User: What chemical problem does this site on a bacterial ArsR family transcriptional regulator pose for a nanobody?

Target: MFIGISGISDIIIGASSLPDKLEYRKKSIYLCVMKQLEIFKALSNKTRLEILQWLKDPEASFPEQAHVSGFELGVCVGEIQRKAGLTQSTVSEYLSILQRAGLVTSTRVGQWTYYKRNDIAFDELSKIIQSDI

Starting nanobody: QVQLQESGGGLVQPGGSLRLSCAASGRTSFIVDMSWFRQAPGKEREFVAVADFVLDETFYADSVQGRFTVSRDDAKNTVYLQMNSLKPEDTAVYYCAILRVALGGRVYYYWGQGTQVTVSS

Structure prediction before any mutation:
Amino acid sequence: MFIGISGISDIIIGASSLPDKLEYRKKSIYLCVMKQLEIFKALSNKTRLEILQWLKDPEASFPEQAHVSGFELGVCVGEIQRKAGLTQSTVSEYLSILQRAGLVTSTRVGQWTYYKRNDIAFDELSKIIQSDI
Amino acid sequence: QVQLQESGGGLVQPGGSLRLSCAASGRTSFIVDMSWFRQAPGKEREFVAVADFVLDETFYADSVQGRFTVSRDDAKNTVYLQMNSLKPEDTAVYYCAILRVALGGRVYYYWGQGTQVTVSS
């Protein structure tokens, strides 16, 4: 089913020799809109918002980490789990939702996984919210 | 907005090659594709090639198929058009274009200022 977004009517067809290629654009536009929606769905959860706040200033939210100095790589999953007070499976699901939406990145060192807020993604998101809606 | 800067045009002999670049800057989130168009004097602007960023596919006009190749460098937000086996008929101003989907679903199409390609003996 094609999404009935009002912006689709503004598509400018830029090539006379591209009639079969127009259908690929409809699919690509749809998938891009779904990616936009995924970002806002990822933000629509109190605990995921709290995780993002903690990751914005991890020194203010977490104790010194046992296996790395400081928070340059991010915060270990275990510390996030402990502070959130949730099961490992729930925290892993929330971090996966945030990561799929591009709002956090992860780094694995040995058996430990560290999560970091994607500041570039948030800078871009704030600009497009301000300009587009 | 999105700003586009084409480069790499010039004068080349028939059978020669050129590589055009299109660098995108500004609000580059949610780009659906980047396209190349060309316009010869006295003619309508025509499609040359497109790189679809969502499906990771490329498409070409029949007149350039097999001679031109689109590639991209995501780190630099840059798309390239490698033009081989150039013919005098390829003489035109080449334009880069971007299709972006804004939040709320509105589609915008941005054009560069163009770069001249001249294929002449």

Model: The site is largely helical and mixes greasy side chains with charged and polar ones, so a binder must cover the former while leaving the latter with partners or water. All structures and binding outcomes here are computed, not measured. Numbering runs sequentially along each chain, not by an antibody scheme.

User: Each substitution is to the nanobody, and the parent is the best design so far. Quick check on Y109R: predicted gain, loss or wash?

Model: A wash. In CDR3, Y109 lies against target R25 and hydrogen-bonds to it. Arginine puts like charges together, but the pose shifts and binder R27 picks up target K127, which may compensate. The parent stays.

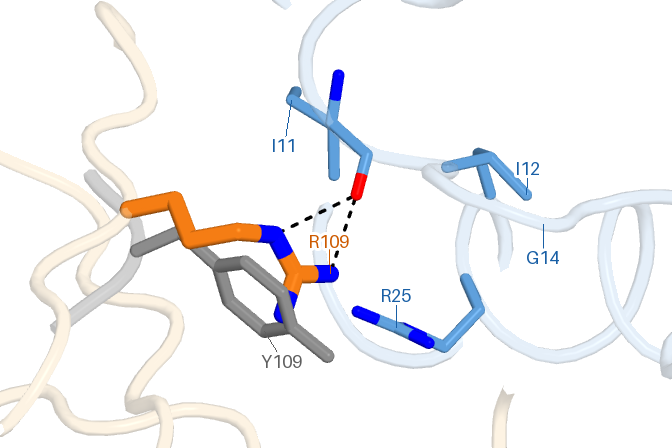
Y109R near target R25, with the old side chain gray, the new one orange and target residues blue. The close-ups each come from a single predicted structure, whose polar contacts are dashed; the text counts only contacts that most of the models share.

User: True or false: the G104E and G105I mutant is predicted to bind less tightly than the parent.

Model: True, far less tightly. Both CDR3 glycines brush target Q36, and G105 also grazes target V33. The mutant has no reliable placement. The loop may need glycine's small size or flexibility, though neither substitution can be blamed alone.

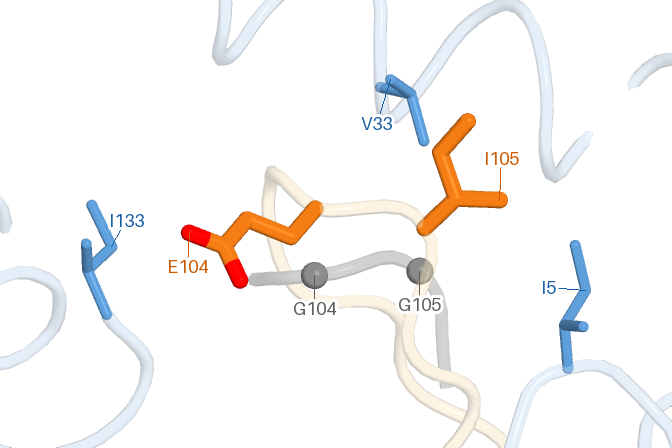
G104E and G105I with target I5, V33 and I133.

User: Judge S29G: does predicted binding drop?

Model: No, it holds steady. This CDR1 serine only skims target E124, and glycine skims target I128 in a shifted pose. Serine apparently contributes little, and the parent is unchanged.

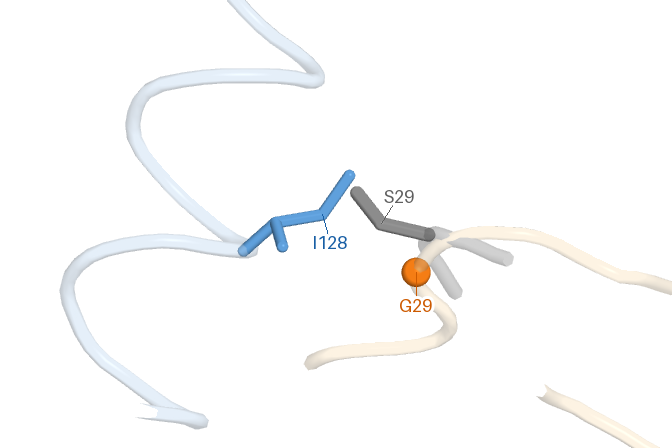
S29G near target I128, with the old binder laid onto the new pose.

User: Is L99G a predicted upgrade?

Model: No, a large downgrade. In CDR3, L99 rests against target R25 and I29, and with glycine the model finds no convincing pose. Removing the leucine probably leaves a hydrophobic gap and loosens the loop.

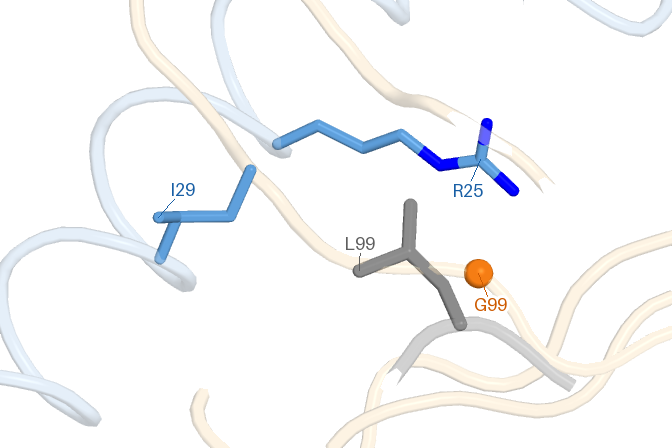
L99G with target R25 and I29, the mutant laid onto the parent's pose.

User: And S29Y: gain, loss or wash?

Model: A predicted wash. Tyrosine reaches target I39, E124 and I128, far more than serine's light touch. The contacts don't explain why that brings no benefit, and serine stays.

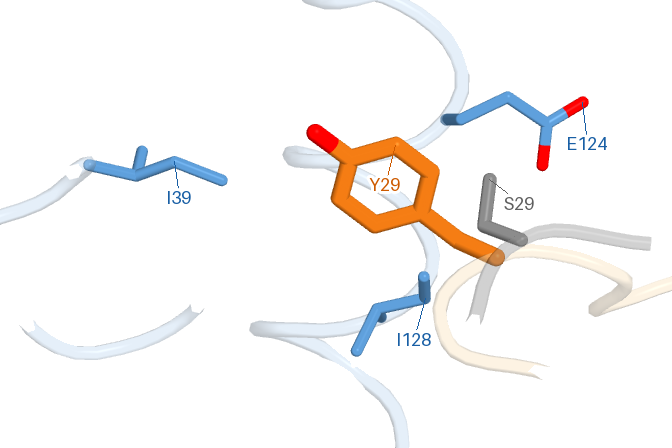
S29Y with target I39, E124 and I128.

User: True or false: S29L weakens predicted binding.

Model: False; it strengthens it. Leucine settles against target E124, L125 and I128, with a backbone hydrogen bond to E124. As the pose shifts, binder F47 meets target S17 and binder F59 leaves target K21. Since tyrosine gives no gain, leucine's aliphatic shape probably matters more than bulk. This mutant becomes the parent.

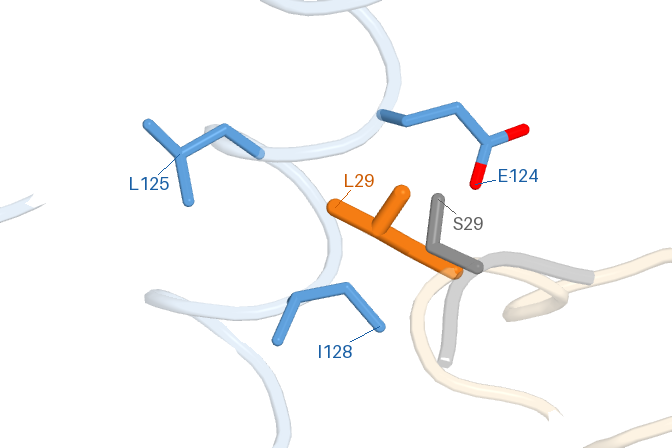
S29L with target E124, L125 and I128.

User: Does predicted binding drop with S35W and V54Y together?

Model: Yes, steeply. Binder S35 in CDR1 just reaches target R25, while V54 in CDR2 sits against target S28 and L31. With both aromatics, no dependable pose emerges. Crowding is plausible, but either ring could be responsible.

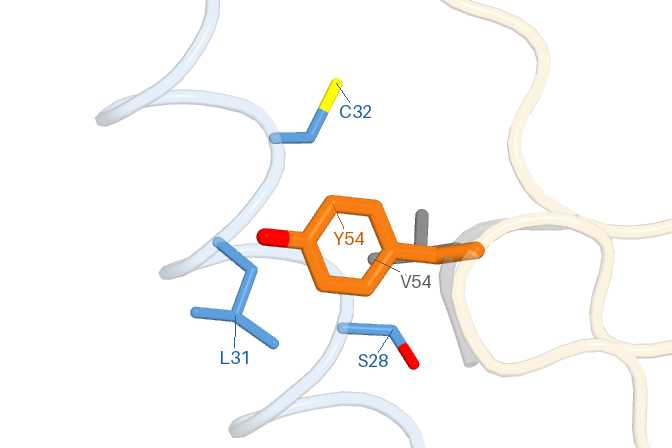
V54Y with target S28, L31 and C32, the mutant laid onto the parent's pose.

User: Is A102T an upgrade over the parent?

Model: No, a predicted downgrade. In CDR3, A102 touches target D132 and makes a backbone hydrogen bond to target Q36. Threonine keeps the contact but loses the bond, and binder R27 lets go of target S131. A branched side chain may sit awkwardly here.

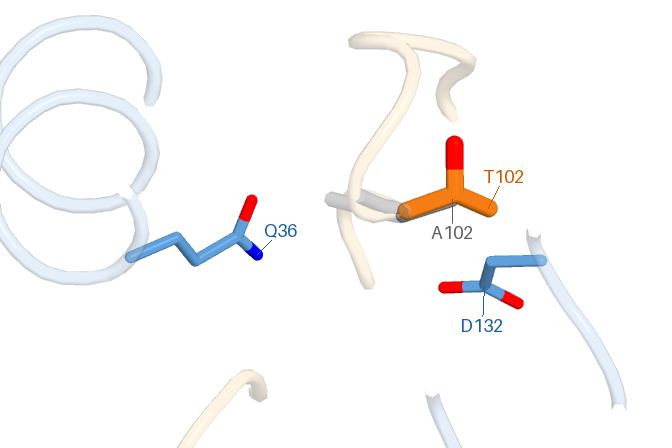
A102T with target Q36 and D132.

User: Gain, loss or wash for V54Q?

Model: The prediction is a wash. Glutamine keeps valine's contacts with target S28 and L31, adds target C32 and hydrogen-bonds to target K35. The cost of desolvating and ordering a flexible polar chain may cancel that, so valine stays.

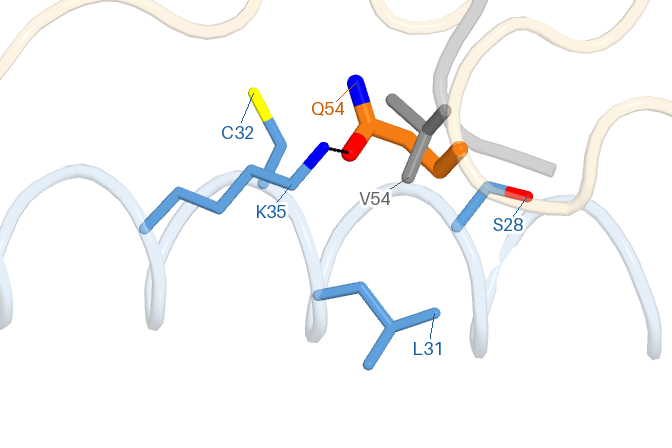
V54Q with target S28, L31, C32 and K35.

User: True or false: F30V with L55I is expected to bind less tightly.

Model: True. In CDR1, F30 spans target C32, Q36, I39 and I128, whereas valine reaches only C32 and I128. In CDR2, isoleucine keeps leucine's contact with target Y24 but loses target K27. The pose shifts, and binder R27 and L29 lose their hydrogen bonds to the target. Reduced coverage is a likely cause, though the two effects can't be separated.

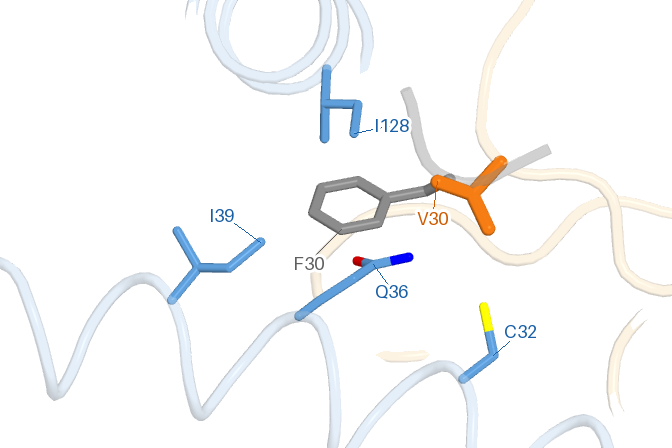
F30V with target C32, Q36, I39 and I128.

User: Judge L55H with A102V: does binding drop?

Model: Yes, it is predicted to. Histidine keeps target Y24 and K27 and adds a hydrogen bond to target S28, while valine retains alanine's links to target Q36 and D132. Binder F47 leaves target S17, but the contacts hardly explain the loss. Valine branches like threonine, which is suggestive without clearing histidine.

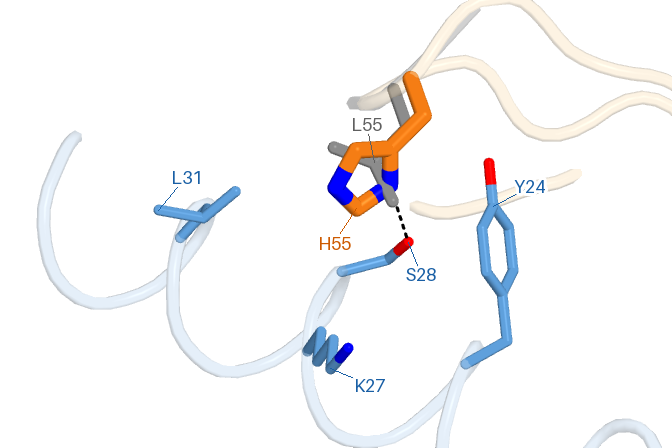
L55H with target Y24, K27, S28 and L31.

User: Is E57K an upgrade?

Model: No, a predicted sideways move. In CDR2, E57 leans on target Y24, and lysine finds no lasting contact. The pose adjusts, with binder F59 regaining target K21 and binder F47 leaving target S17. The glutamate seems dispensable, but the parent stands.

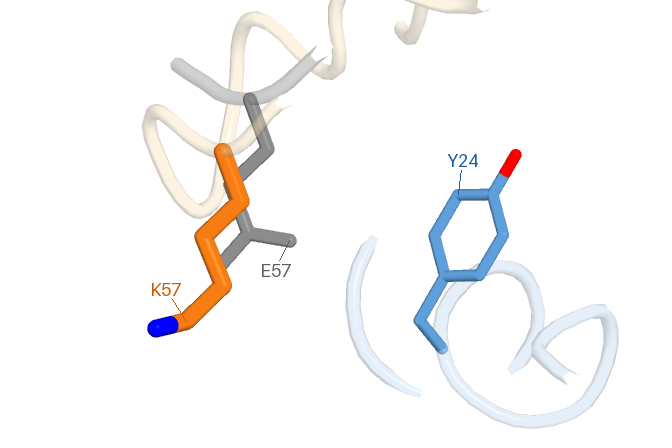
E57K near target Y24.

User: Quick check on G104Q: gain, loss or wash?

Model: A predicted loss. Glycine grazes target Q36, whereas glutamine grazes target D132 in a shifted pose. Binder A102 loses its bond to Q36, and binder L103 trades target I128 and I129 for target L37. A side chain here seems to unseat the loop tip, consistent with the earlier mutant containing G104E.

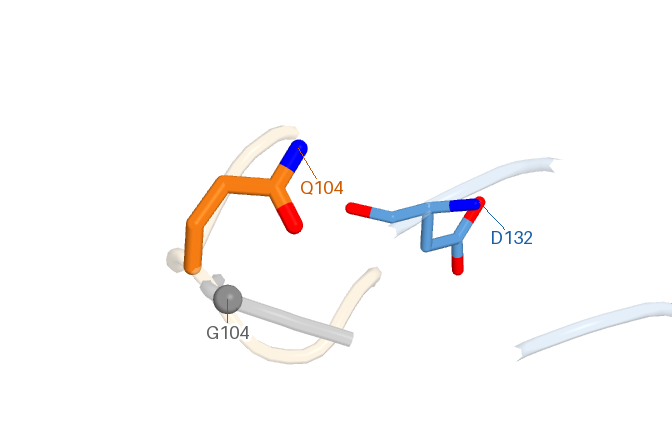
G104Q near target D132.

User: True or false: A102T with Y109E binds less tightly.

Model: True, by prediction. Glutamate could in principle pair with target R25, but it forms no stable contact to replace tyrosine's. Threonine keeps both target Q36 and D132 this time, in a shifted pose. Because A102T is unfavorable alone, the loss can't be pinned on Y109E.

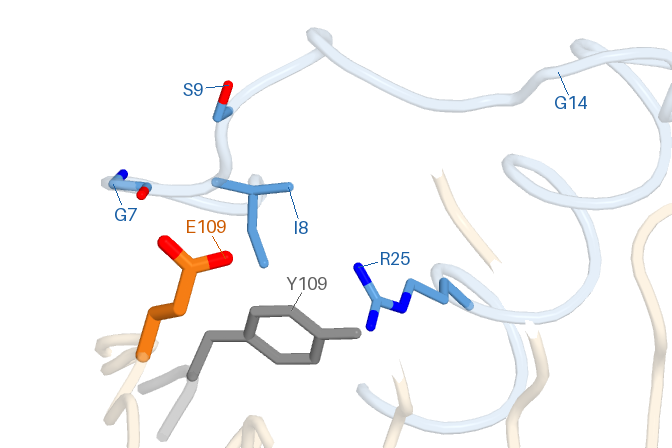
Y109E with target G7, I8, S9, G14 and R25.

User: Judge D33E with F59W: does predicted binding drop?

Model: No, it climbs. In CDR1, glutamate preserves aspartate's salt bridge to target R25. In CDR2, phenylalanine touches only target Y24, while tryptophan also covers target L18 and P19. Binder F47 moves from target S17 to A15, and binder V32 loses target S28 and I29. The broader ring or longer acid may help, but neither is tested alone. Both carry forward into the new parent.

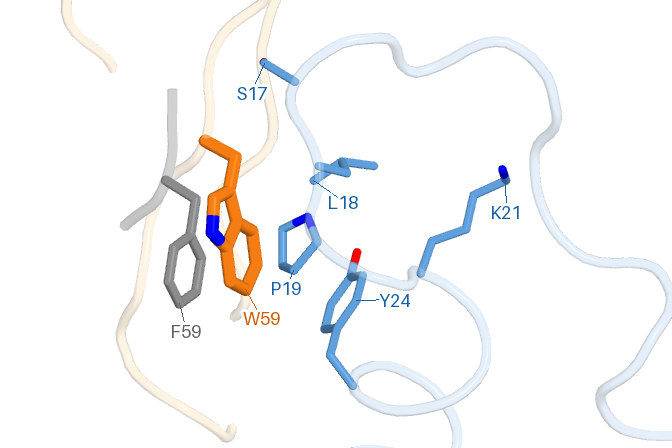
F59W with target S17, L18, P19, K21 and Y24.

User: Is V107P an upgrade over that parent?

Model: Yes, a predicted upgrade. In CDR3, valine contacts target I29, whereas proline meets target I5. Binder G104 gains a backbone hydrogen bond to target Q36, and framework F37 and W111 both reach target I11. Proline may stiffen the loop in a shape that accommodates the target's greasy N-terminal stretch. It is kept.

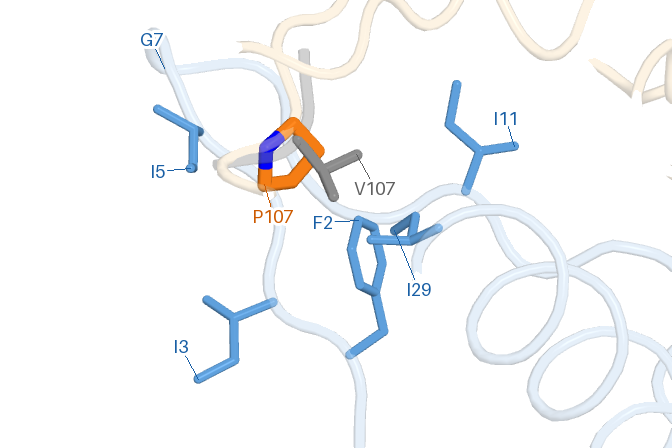
V107P with target F2, I3, I5, G7, I11 and I29.

User: Which design comes out best overall?

Model: The one combining S29L, D33E, F59W and V107P. It is predicted to bind far better than the start, with a confidently modelled interface.

Final nanobody: QVQLQESGGGLVQPGGSLRLSCAASGRTLFIVEMSWFRQAPGKEREFVAVADFVLDETWYADSVQGRFTVSRDDAKNTVYLQMNSLKPEDTAVYYCAILRVALGGRPYYYWGQGTQVTVSS

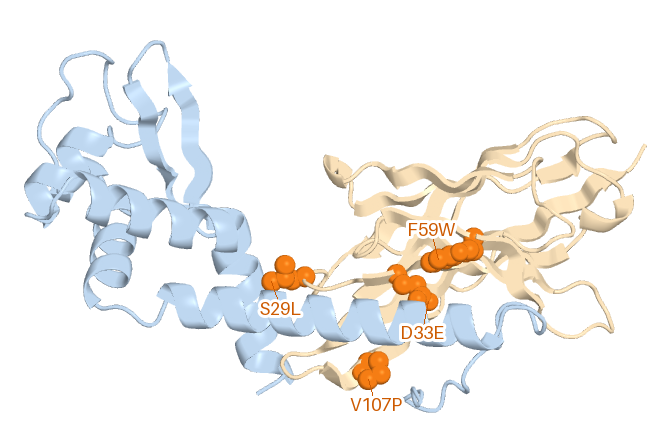
The final complex, with the target pale blue, the binder pale orange and side chains that differ from the start as orange spheres.

User: So what does this target want from a binder?

Model: The predictions favor hydrophobic side chains that fit its helices: leucine at binder 29 against target L125 and I128, and leucine at binder 99 beside target R25. The modelled interface also rests on binder F30, spanning target C32 to I128, and binder L103 among target F40, I128, I129 and I133, though neither is tested alone.

Around these, they favor an acid at binder 33 for target R25, paired with tryptophan at binder 59 against target Y24, while binder R100 keeps its salt bridge to target D132. In CDR3, they favor alanine at 102 and glycine at 104, whose backbones bond to target Q36, and proline at 107 beside target I5.

They disfavor stripping binder L99, branching at 102, adding a long side chain at 104, combining F30V with L55I, and putting large aromatics at both 35 and 54. Extra contacts alone, as with S29Y and V54Q, bring no predicted gain.